The target is Ragulator complex protein LAMTOR5 from Ciona, possibly just one domain of it.

Target sequence: METALQEKLKQAIQKPNVSGVICSDMHGLCLGCKGDVSKKLAGPMAAMCEEANKVRVPNSERLLAIAIEAYGSNTDAKTLLVNQTDQVCTGIIKDVRD

Starting antibody Fv, numbered sequentially along each chain: VH: EVQLVQSGPELKKPGASVKVSCKASGYTFTNYVINWVRQAPGQGLEWMGWIFPFFGTPTYADDFKGRFVFSLDTSVSTAYLQISSLKAEDTAVYYCERGLAFGNWGQGTLVTVSS VL: DIQVTQSPSSLSASVGDRVTITCITSTDIGYYLNWYQQKPGKVPKLLISGASNLEPGVPSRFSGSGSGTDFTLTISSLQPEDVATYYCLQPLRLPITFGQGTKVEIK

The predicted pose of the binder on its target:
């Protein structure tokens, strides 16, 4: 049975220029991933979100726009975008061309 | 405890190259970006770019695209800054720094370029 | 690029004075602004993260306020050991940008 998270990952990977998606908890546990992305990225994502939480912001809907160039296993440049909602970190690998 | 230990000062002539090292300890090296920051004598702080050890990919600020190369050796948790074709205006202290909050700085490496 | 304009570029004040330093950004950065102190010959030291969060070990005479585009660092009673250059930084978007610095001296 697909969970709500698995359905959202499936939808996200189908968007244009998205080559990978990953979700983690705040402790670096991978909750799910799809596409060209390693589960091991969960640790770095949680660390990024923890650093961003030093800002005293009462609402968690703010987009944390950390853009990291990633060459991955191909020659095209890609960007990792990290966002936190509640206690979930989401990473999206996008092609830089667009 | 997080520590970033940089290599010692360098005295170079114009046209030479230099490689500054930044050895990290006290944390998971691949979890955090490593920033490079320049401070020319008597001047402010200038972000040069960063490298993300997980991907091994550098991002350079526009003014540092070219002669400045970031690299890594993850087996020894070390980041490197290489500057080629050194110019007098490259004389500065170069800092490595860990992460997005800019709270964990190396001690800095003075690179002096003079004739 | 997010421009970060810091003012004043320098100031001279007496021990005990209230000192105010401002940073203005070209776009709304929420609370993503940090303040740093760099004493002569030393590395930069984080004082305040997230506009207003005082770092452990930083004296309570330091405070930060503001959000969006307008930010302030205040030293409520200047001390001799506060002679330094102060920088703000936005870490929200690339390129990471520092303010130009404010040099604080004692009269």
């Amino acid at each position: 049975m697909e969970t709500a998270l698995q359905e959202k990952l499936k939808q996200a990977i189908q968007k244009p220029n998205v080559s990978g998606v990953i979700c983690s908890d705040m402790h670096g546990l991978c909750l799910g991933c799809k596409g060209d992305v390693s589960k091991k990225l969960a640790g770095p994502m949680a660390a990024m979100c923890e650093e961003a939480n030093k800002v005293r912001v009462p609402n968690s809907e703010r987009l944390l726009a950390i853009a990291i160039e990633a060459y991955g296993s191909n020659t095209d440049a890609k960007t990792l975008l990290v966002n936190q909602t509640d206690q979930v970190c989401t990473g999206i690998i996008k092609d830089v061309r667009d | 405890e997080v520590q970033l230990v940089q290599s010692g000062p360098e005295l170079k002539k114009p046209g030479a190259s230099v490689k500054v090292s930044c050895k990290a300890s006290g944390y998971t090296f691949t979890n955090y970006v490593i920033n490079w920051v320049r401070q020319a004598p008597g001047q402010g702080l200038e972000w040069m770019g960063w490298i993300f050890p997980f991907f091994g990919t550098p991002t350079y600020a526009d003014d540092f695209k070219g002669r400045f190369v970031f690299s890594l050796d993850t087996s020894v948790s070390t980041a490197y800054l290489q500057i080629s074709s050194l110019k007098a205006e490259d004389t500065a202290v170069y800092y490595c720094e860990r992460g997005l909050a800019f709270g964990n700085w190396g001690q800095g490496t003075l690179v002096t370029v003079s004739s | 690029d997010i421009q970060v304009t810091q003012s004043p570029s320098s100031l001279s004040a007496s021990v005990g004075d209230r000192v105010t330093i401002t940073c203005i950004t070209s776009t709304d950065i929420g609370y993503y602004l940090n303040w740093y102190q760099q004493k002569p010959g030393k590395v930069p030291k984080l004082l305040i993260s997230g506009a207003s969060n005082l770092e452990p070990g930083v004296p309570s005479r330091f405070s930060g306020s503001g959000s969006g585009t307008d930010f302030t660092l205040t030293i409520s009673s200047l001390q001799p050991e506060d002679v330094a250059t102060y920088y703000c930084l936005q870490p929200l978007r690339l390129p990471i940008t520092f303010g130009q610095g404010t040099k604080v001296e004692i009269k």

All structures and binding changes here are computer predictions, not laboratory measurements.

## Mutant 1

We swap heavy-chain phenylalanine 54 to valine and threonine 59 to isoleucine, and predicted binding weakens. Valine keeps the ring's partners, the target's Lys40, Leu41 and Pro44, but offers them less surface. Ile59 leans on target Glu69, while heavy-chain Thr57 loses its hydrogen bond to that residue's backbone. Either loss could matter.

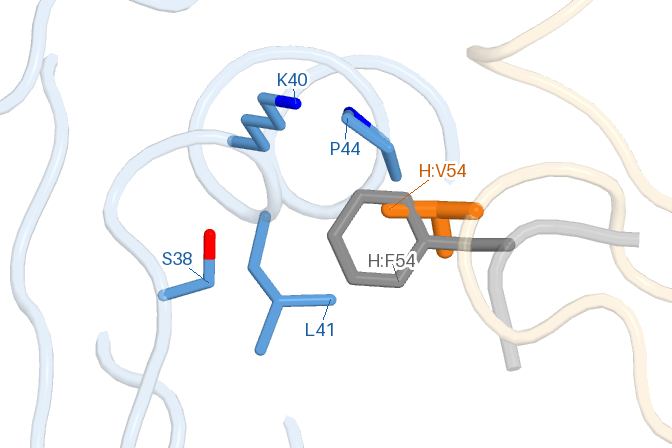
Heavy-chain phenylalanine 54 (old, gray) to valine (new, orange), with target Lys40, Leu41 and Pro44 in blue. These views use one predicted model apiece and draw its polar contacts as dashes; some don't hold up in repeat predictions, and the text doesn't count them.

## Mutant 2

Changing heavy-chain threonine 30 to valine, asparagine 31 to alanine and phenylalanine 52 to glutamine is predicted to weaken binding sharply. No reliable bound arrangement emerges. Phe52 lay against the target's Pro44, Met48 and Ile68, a greasy patch that plausibly suits polar glutamine poorly.

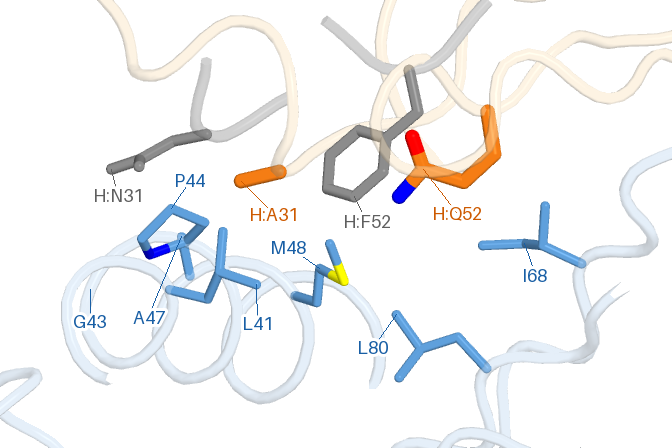
Heavy-chain phenylalanine 52 to glutamine and asparagine 31 to alanine, near target Pro44, Met48 and Ile68.

## Mutant 3

Heavy-chain asparagine 31 to tyrosine and phenylalanine 52 to methionine join light-chain tyrosine 32 to valine. Together they are predicted to strengthen binding. Where asparagine met only target Pro44, tyrosine spreads along the helix over Gly43, Pro44 and Ala47, small residues that leave room for a ring. Met52 stays hydrophobic and keeps target Met48 and Ile68, while Val32 keeps target Val55 but drops Leu64. We cannot divide the credit, and all three swaps carry forward.

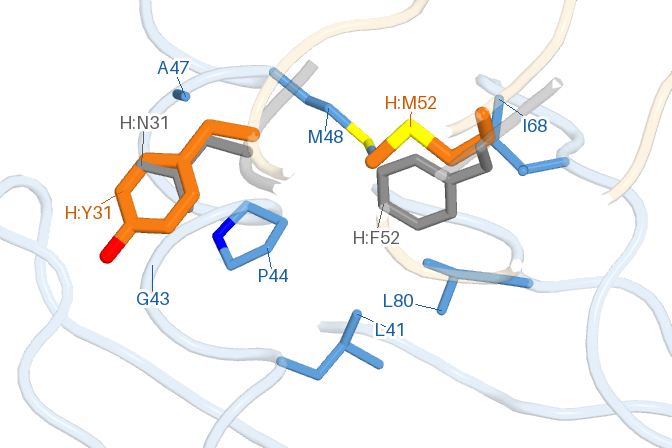
Heavy-chain phenylalanine 52 to methionine and asparagine 31 to tyrosine, near target Gly43, Pro44, Ala47, Met48 and Ile68.

## Mutant 4

With heavy-chain phenylalanine 55 to leucine and alanine 101 to arginine, predicted binding is much weaker than in the best design so far. Phe55 covered the target's Leu41, Ile68, Ala70 and Leu80, whereas leucine only grazes Ala70. Arg101 adds contact but brings positive charge close to target Lys54. Lost packing and repulsion may both contribute.

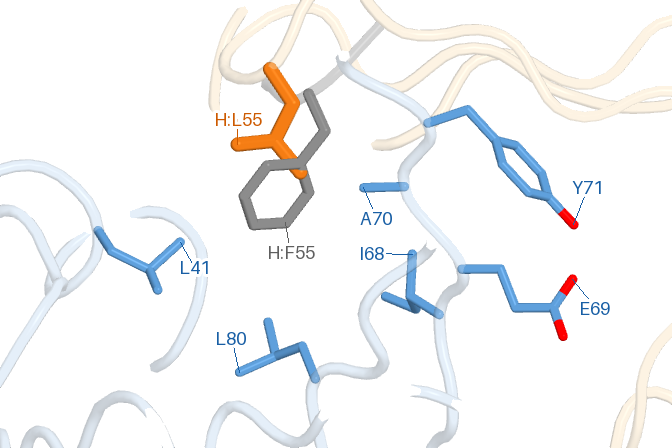
Heavy-chain phenylalanine 55 to leucine, near target Leu41, Ile68, Ala70 and Leu80.

## Mutant 5

Heavy-chain phenylalanine 54 to isoleucine, with light-chain serine 49 to aspartate, is predicted to weaken binding. Asp49 settles against target Lys54, but Ile54 no longer reaches target Leu41. Heavy-chain Thr57 again loses its hydrogen bond, and heavy-chain Leu100 leaves target Met48 and Ile66. Perhaps a branched side chain cannot stand in for the ring at heavy-chain 54.

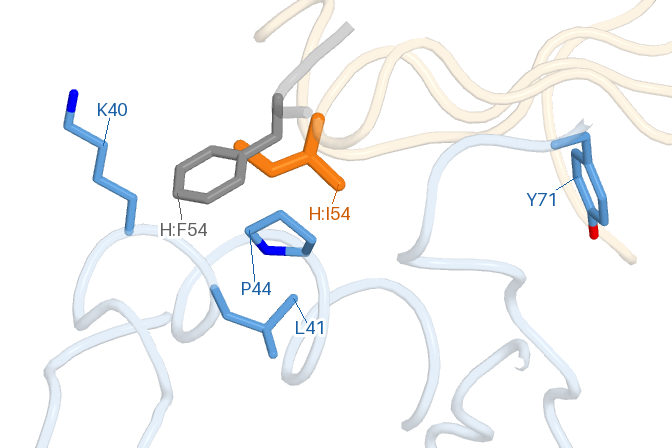
Heavy-chain phenylalanine 54 to isoleucine, near target Lys40, Leu41 and Pro44.

## Mutant 6

Next come heavy-chain phenylalanine 55 to serine and light-chain arginine 93 to lysine. Predicted binding falls steeply. Neither new side chain holds a steady contact, and the antibody shifts on the target. Arg93 sat near a like charge, target Arg62, so stripping the ring from its hydrophobic patch seems the likelier cause.

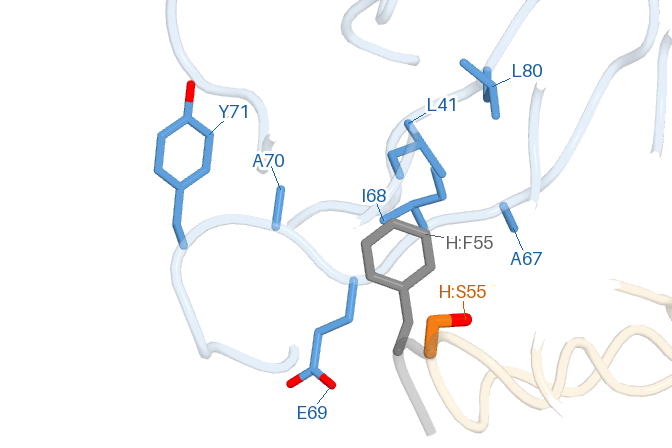
Heavy-chain phenylalanine 55 to serine, near target Leu41, Ile68, Ala70 and Leu80.

## Mutant 7

Three heavy-chain swaps, tyrosine 32 to serine, phenylalanine 55 to leucine and threonine 57 to aspartate, are predicted to weaken binding greatly. The complex has no dependable structure to inspect. Two rings are gone, including the one on target Ala47 and Glu51, and aspartate might repel target Glu69.

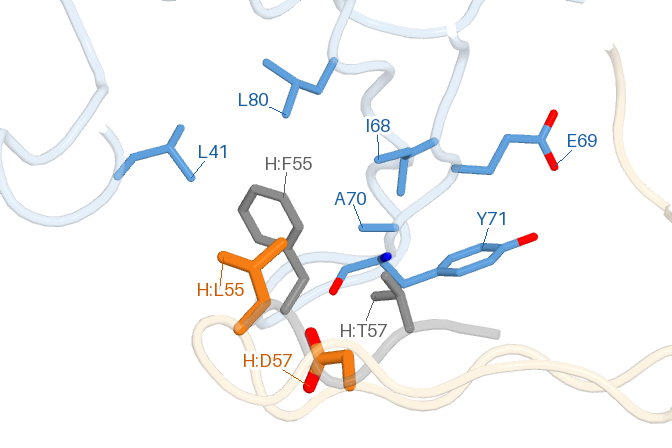
Heavy-chain phenylalanine 55 to leucine and threonine 57 to aspartate, near target Leu41, Glu69, Ala70 and Leu80.

## Mutant 8

On the light chain, glycine 30 to arginine and glycine 50 to glutamine weaken predicted binding. Yet Gln50 hydrogen-bonds to the backbone of target Asn53, Lys54 and Arg56, where glycine made only glancing contact. Arg30 finds no steady partner, and heavy-chain Met52 leaves target Met48. The contacts do not readily explain this result.

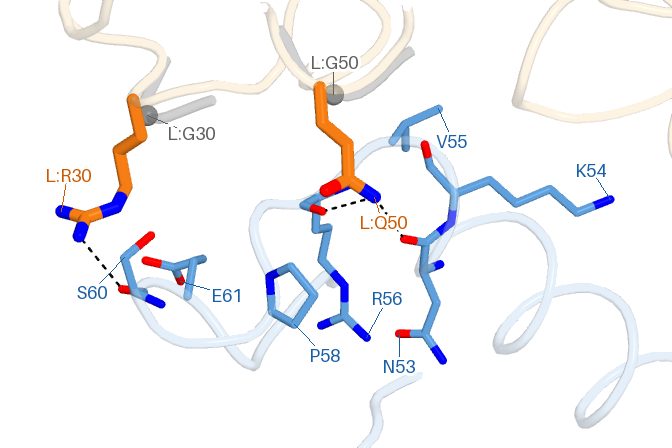
Light-chain glycine 50 to glutamine and glycine 30 to arginine, near target Asn53, Lys54, Val55 and Arg56.

## Mutant 9

Now we take heavy-chain tyrosine 32 to phenylalanine, tryptophan 50 to tyrosine and leucine 100 to tyrosine. Binding is predicted to be far weaker. Phe32 keeps its partners, but Tyr50 only brushes target Ile68, which tryptophan rested on. Tyr100 gives up target Met48, Ile66 and leucine's backbone hydrogen bond to Glu51. The antibody shifts, perhaps because a ring fits leucine's space badly.

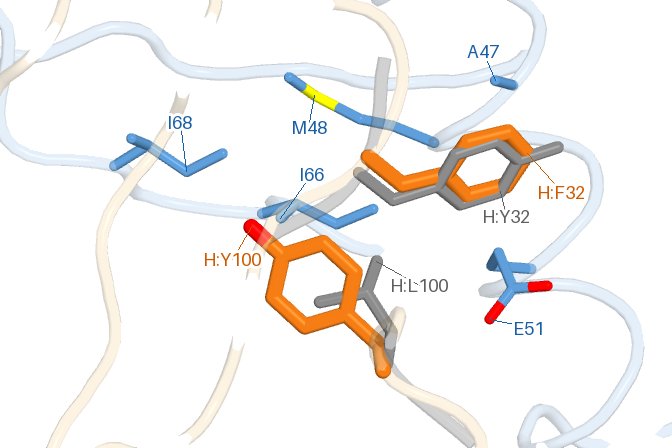
Heavy-chain leucine 100 to tyrosine and tyrosine 32 to phenylalanine, near target Ala47, Met48, Glu51 and Ile66.

## Mutant 10

Light-chain isoleucine 29 to glycine and leucine 94 to asparagine are predicted to strengthen binding. Neither position held the target steadily before, and now Gly29 merely skims target Arg62. The gains lie elsewhere: light-chain Pro91 meets target Val55, and light-chain Leu92 meets target Ala52 and Ile66. The loops may be settling differently. Both swaps stay.

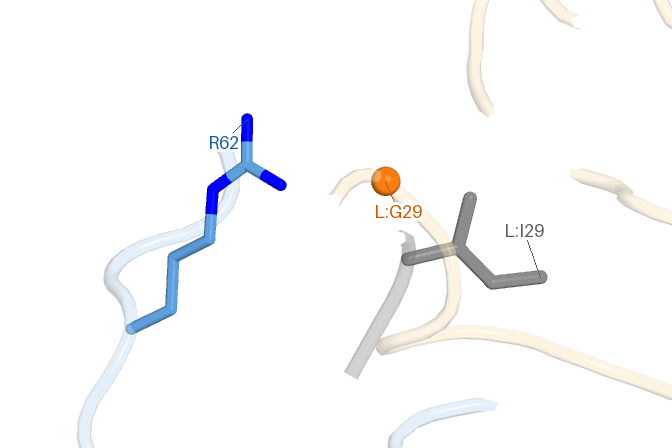
Light-chain isoleucine 29 to glycine, near target Arg62.

## Mutant 11

Pairing heavy-chain phenylalanine 55 to leucine with light-chain valine 32 to tyrosine weakens predicted binding. Tyr32 extends beyond target Val55 as far as Pro58 and adds a backbone hydrogen bond. Leu55, however, abandons target Leu41 and Ala70 and scarcely reaches Leu80, which probably outweighs that gain.

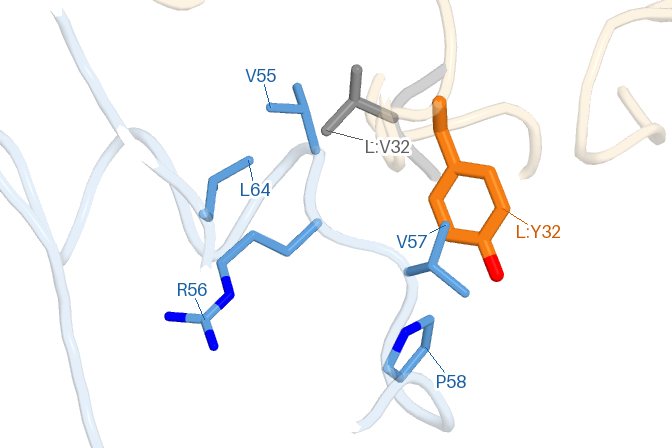
Light-chain valine 32 to tyrosine, near target Val55, Arg56, Val57 and Pro58.

## Mutant 12

Heavy-chain threonine 57 to tyrosine, with light-chain valine 32 to tyrosine, leaves predicted binding about level. Tyr57 still lies along target Glu69, Ala70 and Tyr71, but without threonine's hydrogen bond. Tyr32 makes the same extra contacts as before, so gain and loss may cancel. We keep neither swap.

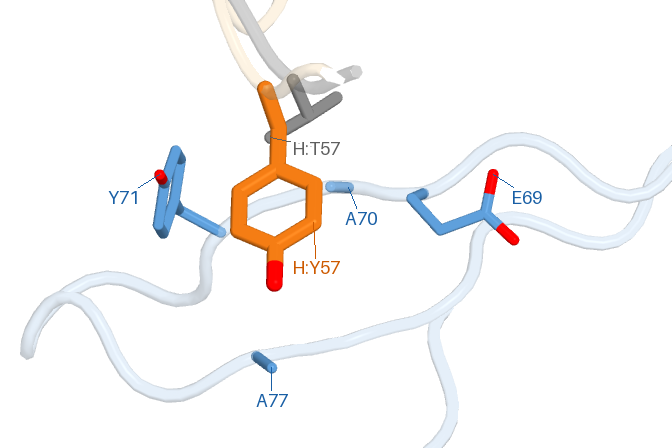
Heavy-chain threonine 57 to tyrosine, near target Glu69, Ala70 and Tyr71.

## Mutant 13

Swapping heavy-chain threonine 59 to serine and alanine 101 to asparagine makes little difference to predicted binding. Ser59 sits closer against target Glu69, and Asn101, like alanine, only grazes target Glu51 and Lys54. Heavy-chain Thr57 loses its hydrogen bond, so that bond seems dispensable here. The best design so far stands.

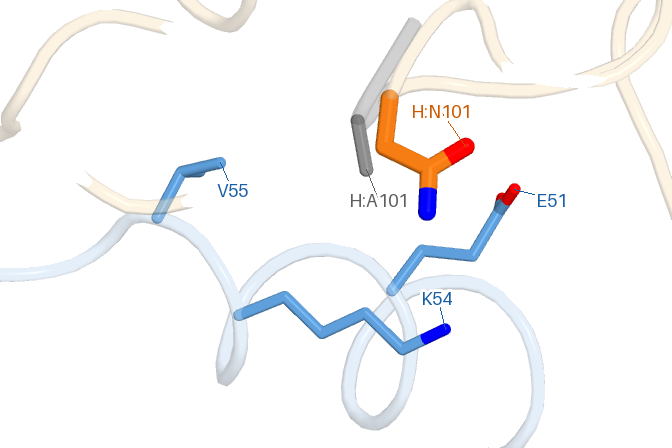
Heavy-chain alanine 101 to asparagine, near target Glu51, Lys54 and Val55.

## Mutant 14

Heavy-chain phenylalanine 55 to leucine and leucine 100 to phenylalanine are predicted to weaken binding severely. Leucine again fails to cover the patch around target Ala70. Phe100 keeps target Met48 and the hydrogen bond to Glu51 but loses Ile66. Both swaps stay hydrophobic, which suggests that shape matters too.

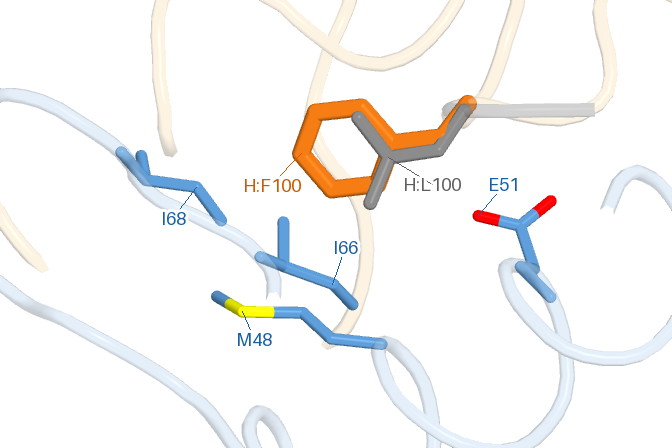
Heavy-chain leucine 100 to phenylalanine, near target Met48, Glu51 and Ile66.

## Mutant 15

With heavy-chain proline 58 to lysine and glycine 103 to aspartate, binding is predicted to strengthen. Lys58, like proline, hardly meets target Glu69. Asp103 forms a salt bridge with target Lys54, where glycine had no steady contact. That charge pair is the likelier source of the gain, though it is not tested alone. Both swaps are kept.

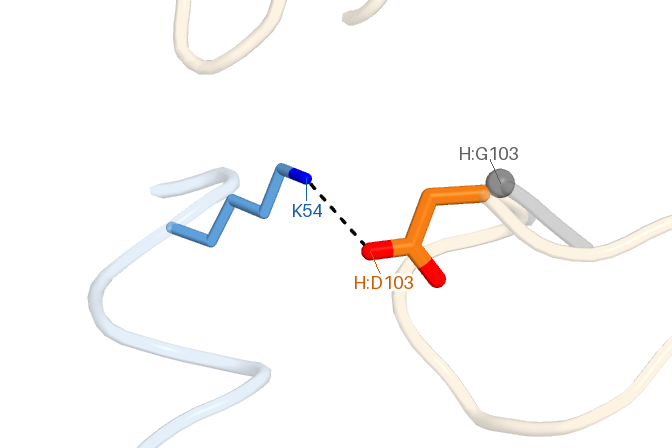
Heavy-chain glycine 103 to aspartate, near target Lys54.

## What the target wants

The best design overall combines mutants 3, 10 and 15, and is predicted to bind far more strongly than the start.

Final sequence: VH: EVQLVQSGPELKKPGASVKVSCKASGYTFTYYVINWVRQAPGQGLEWMGWIMPFFGTKTYADDFKGRFVFSLDTSVSTAYLQISSLKAEDTAVYYCERGLAFDNWGQGTLVTVSS VL: DIQVTQSPSSLSASVGDRVTITCITSTDGGYVLNWYQQKPGKVPKLLISGASNLEPGVPSRFSGSGSGTDFTLTISSLQPEDVATYYCLQPLRNPITFGQGTKVEIK

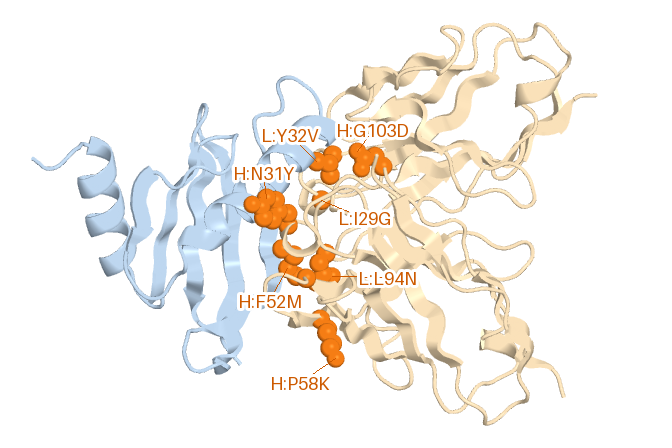
The final complex, with the target pale blue, the antibody pale orange and changed side chains as orange spheres.

The predictions favor heavy-chain rings on the target's hydrophobic surface: Phe55 over Leu41, Ala70 and Leu80, Phe54 beside Lys40 and Pro44, and Tyr31 and Tyr32 along the helix. Heavy-chain Trp50 and Met52 cover target Ile68, and heavy-chain Leu100 fits among target Met48, Glu51 and Ile66. Light-chain Val32, Pro91 and Leu92 supply nonpolar contact around target Val55.

Target Lys54 appears to want acidic partners, here heavy-chain Asp103 and light-chain Glu55, though the mutant with light-chain Asp49 shows that a nearby acid is no guarantee.

Since swaps always come in groups, the cautions are inferences. On the heavy chain, the predictions argue against shrinking Phe54 or Phe55, a polar residue at 52, a ring at 100 and positive charge at 101.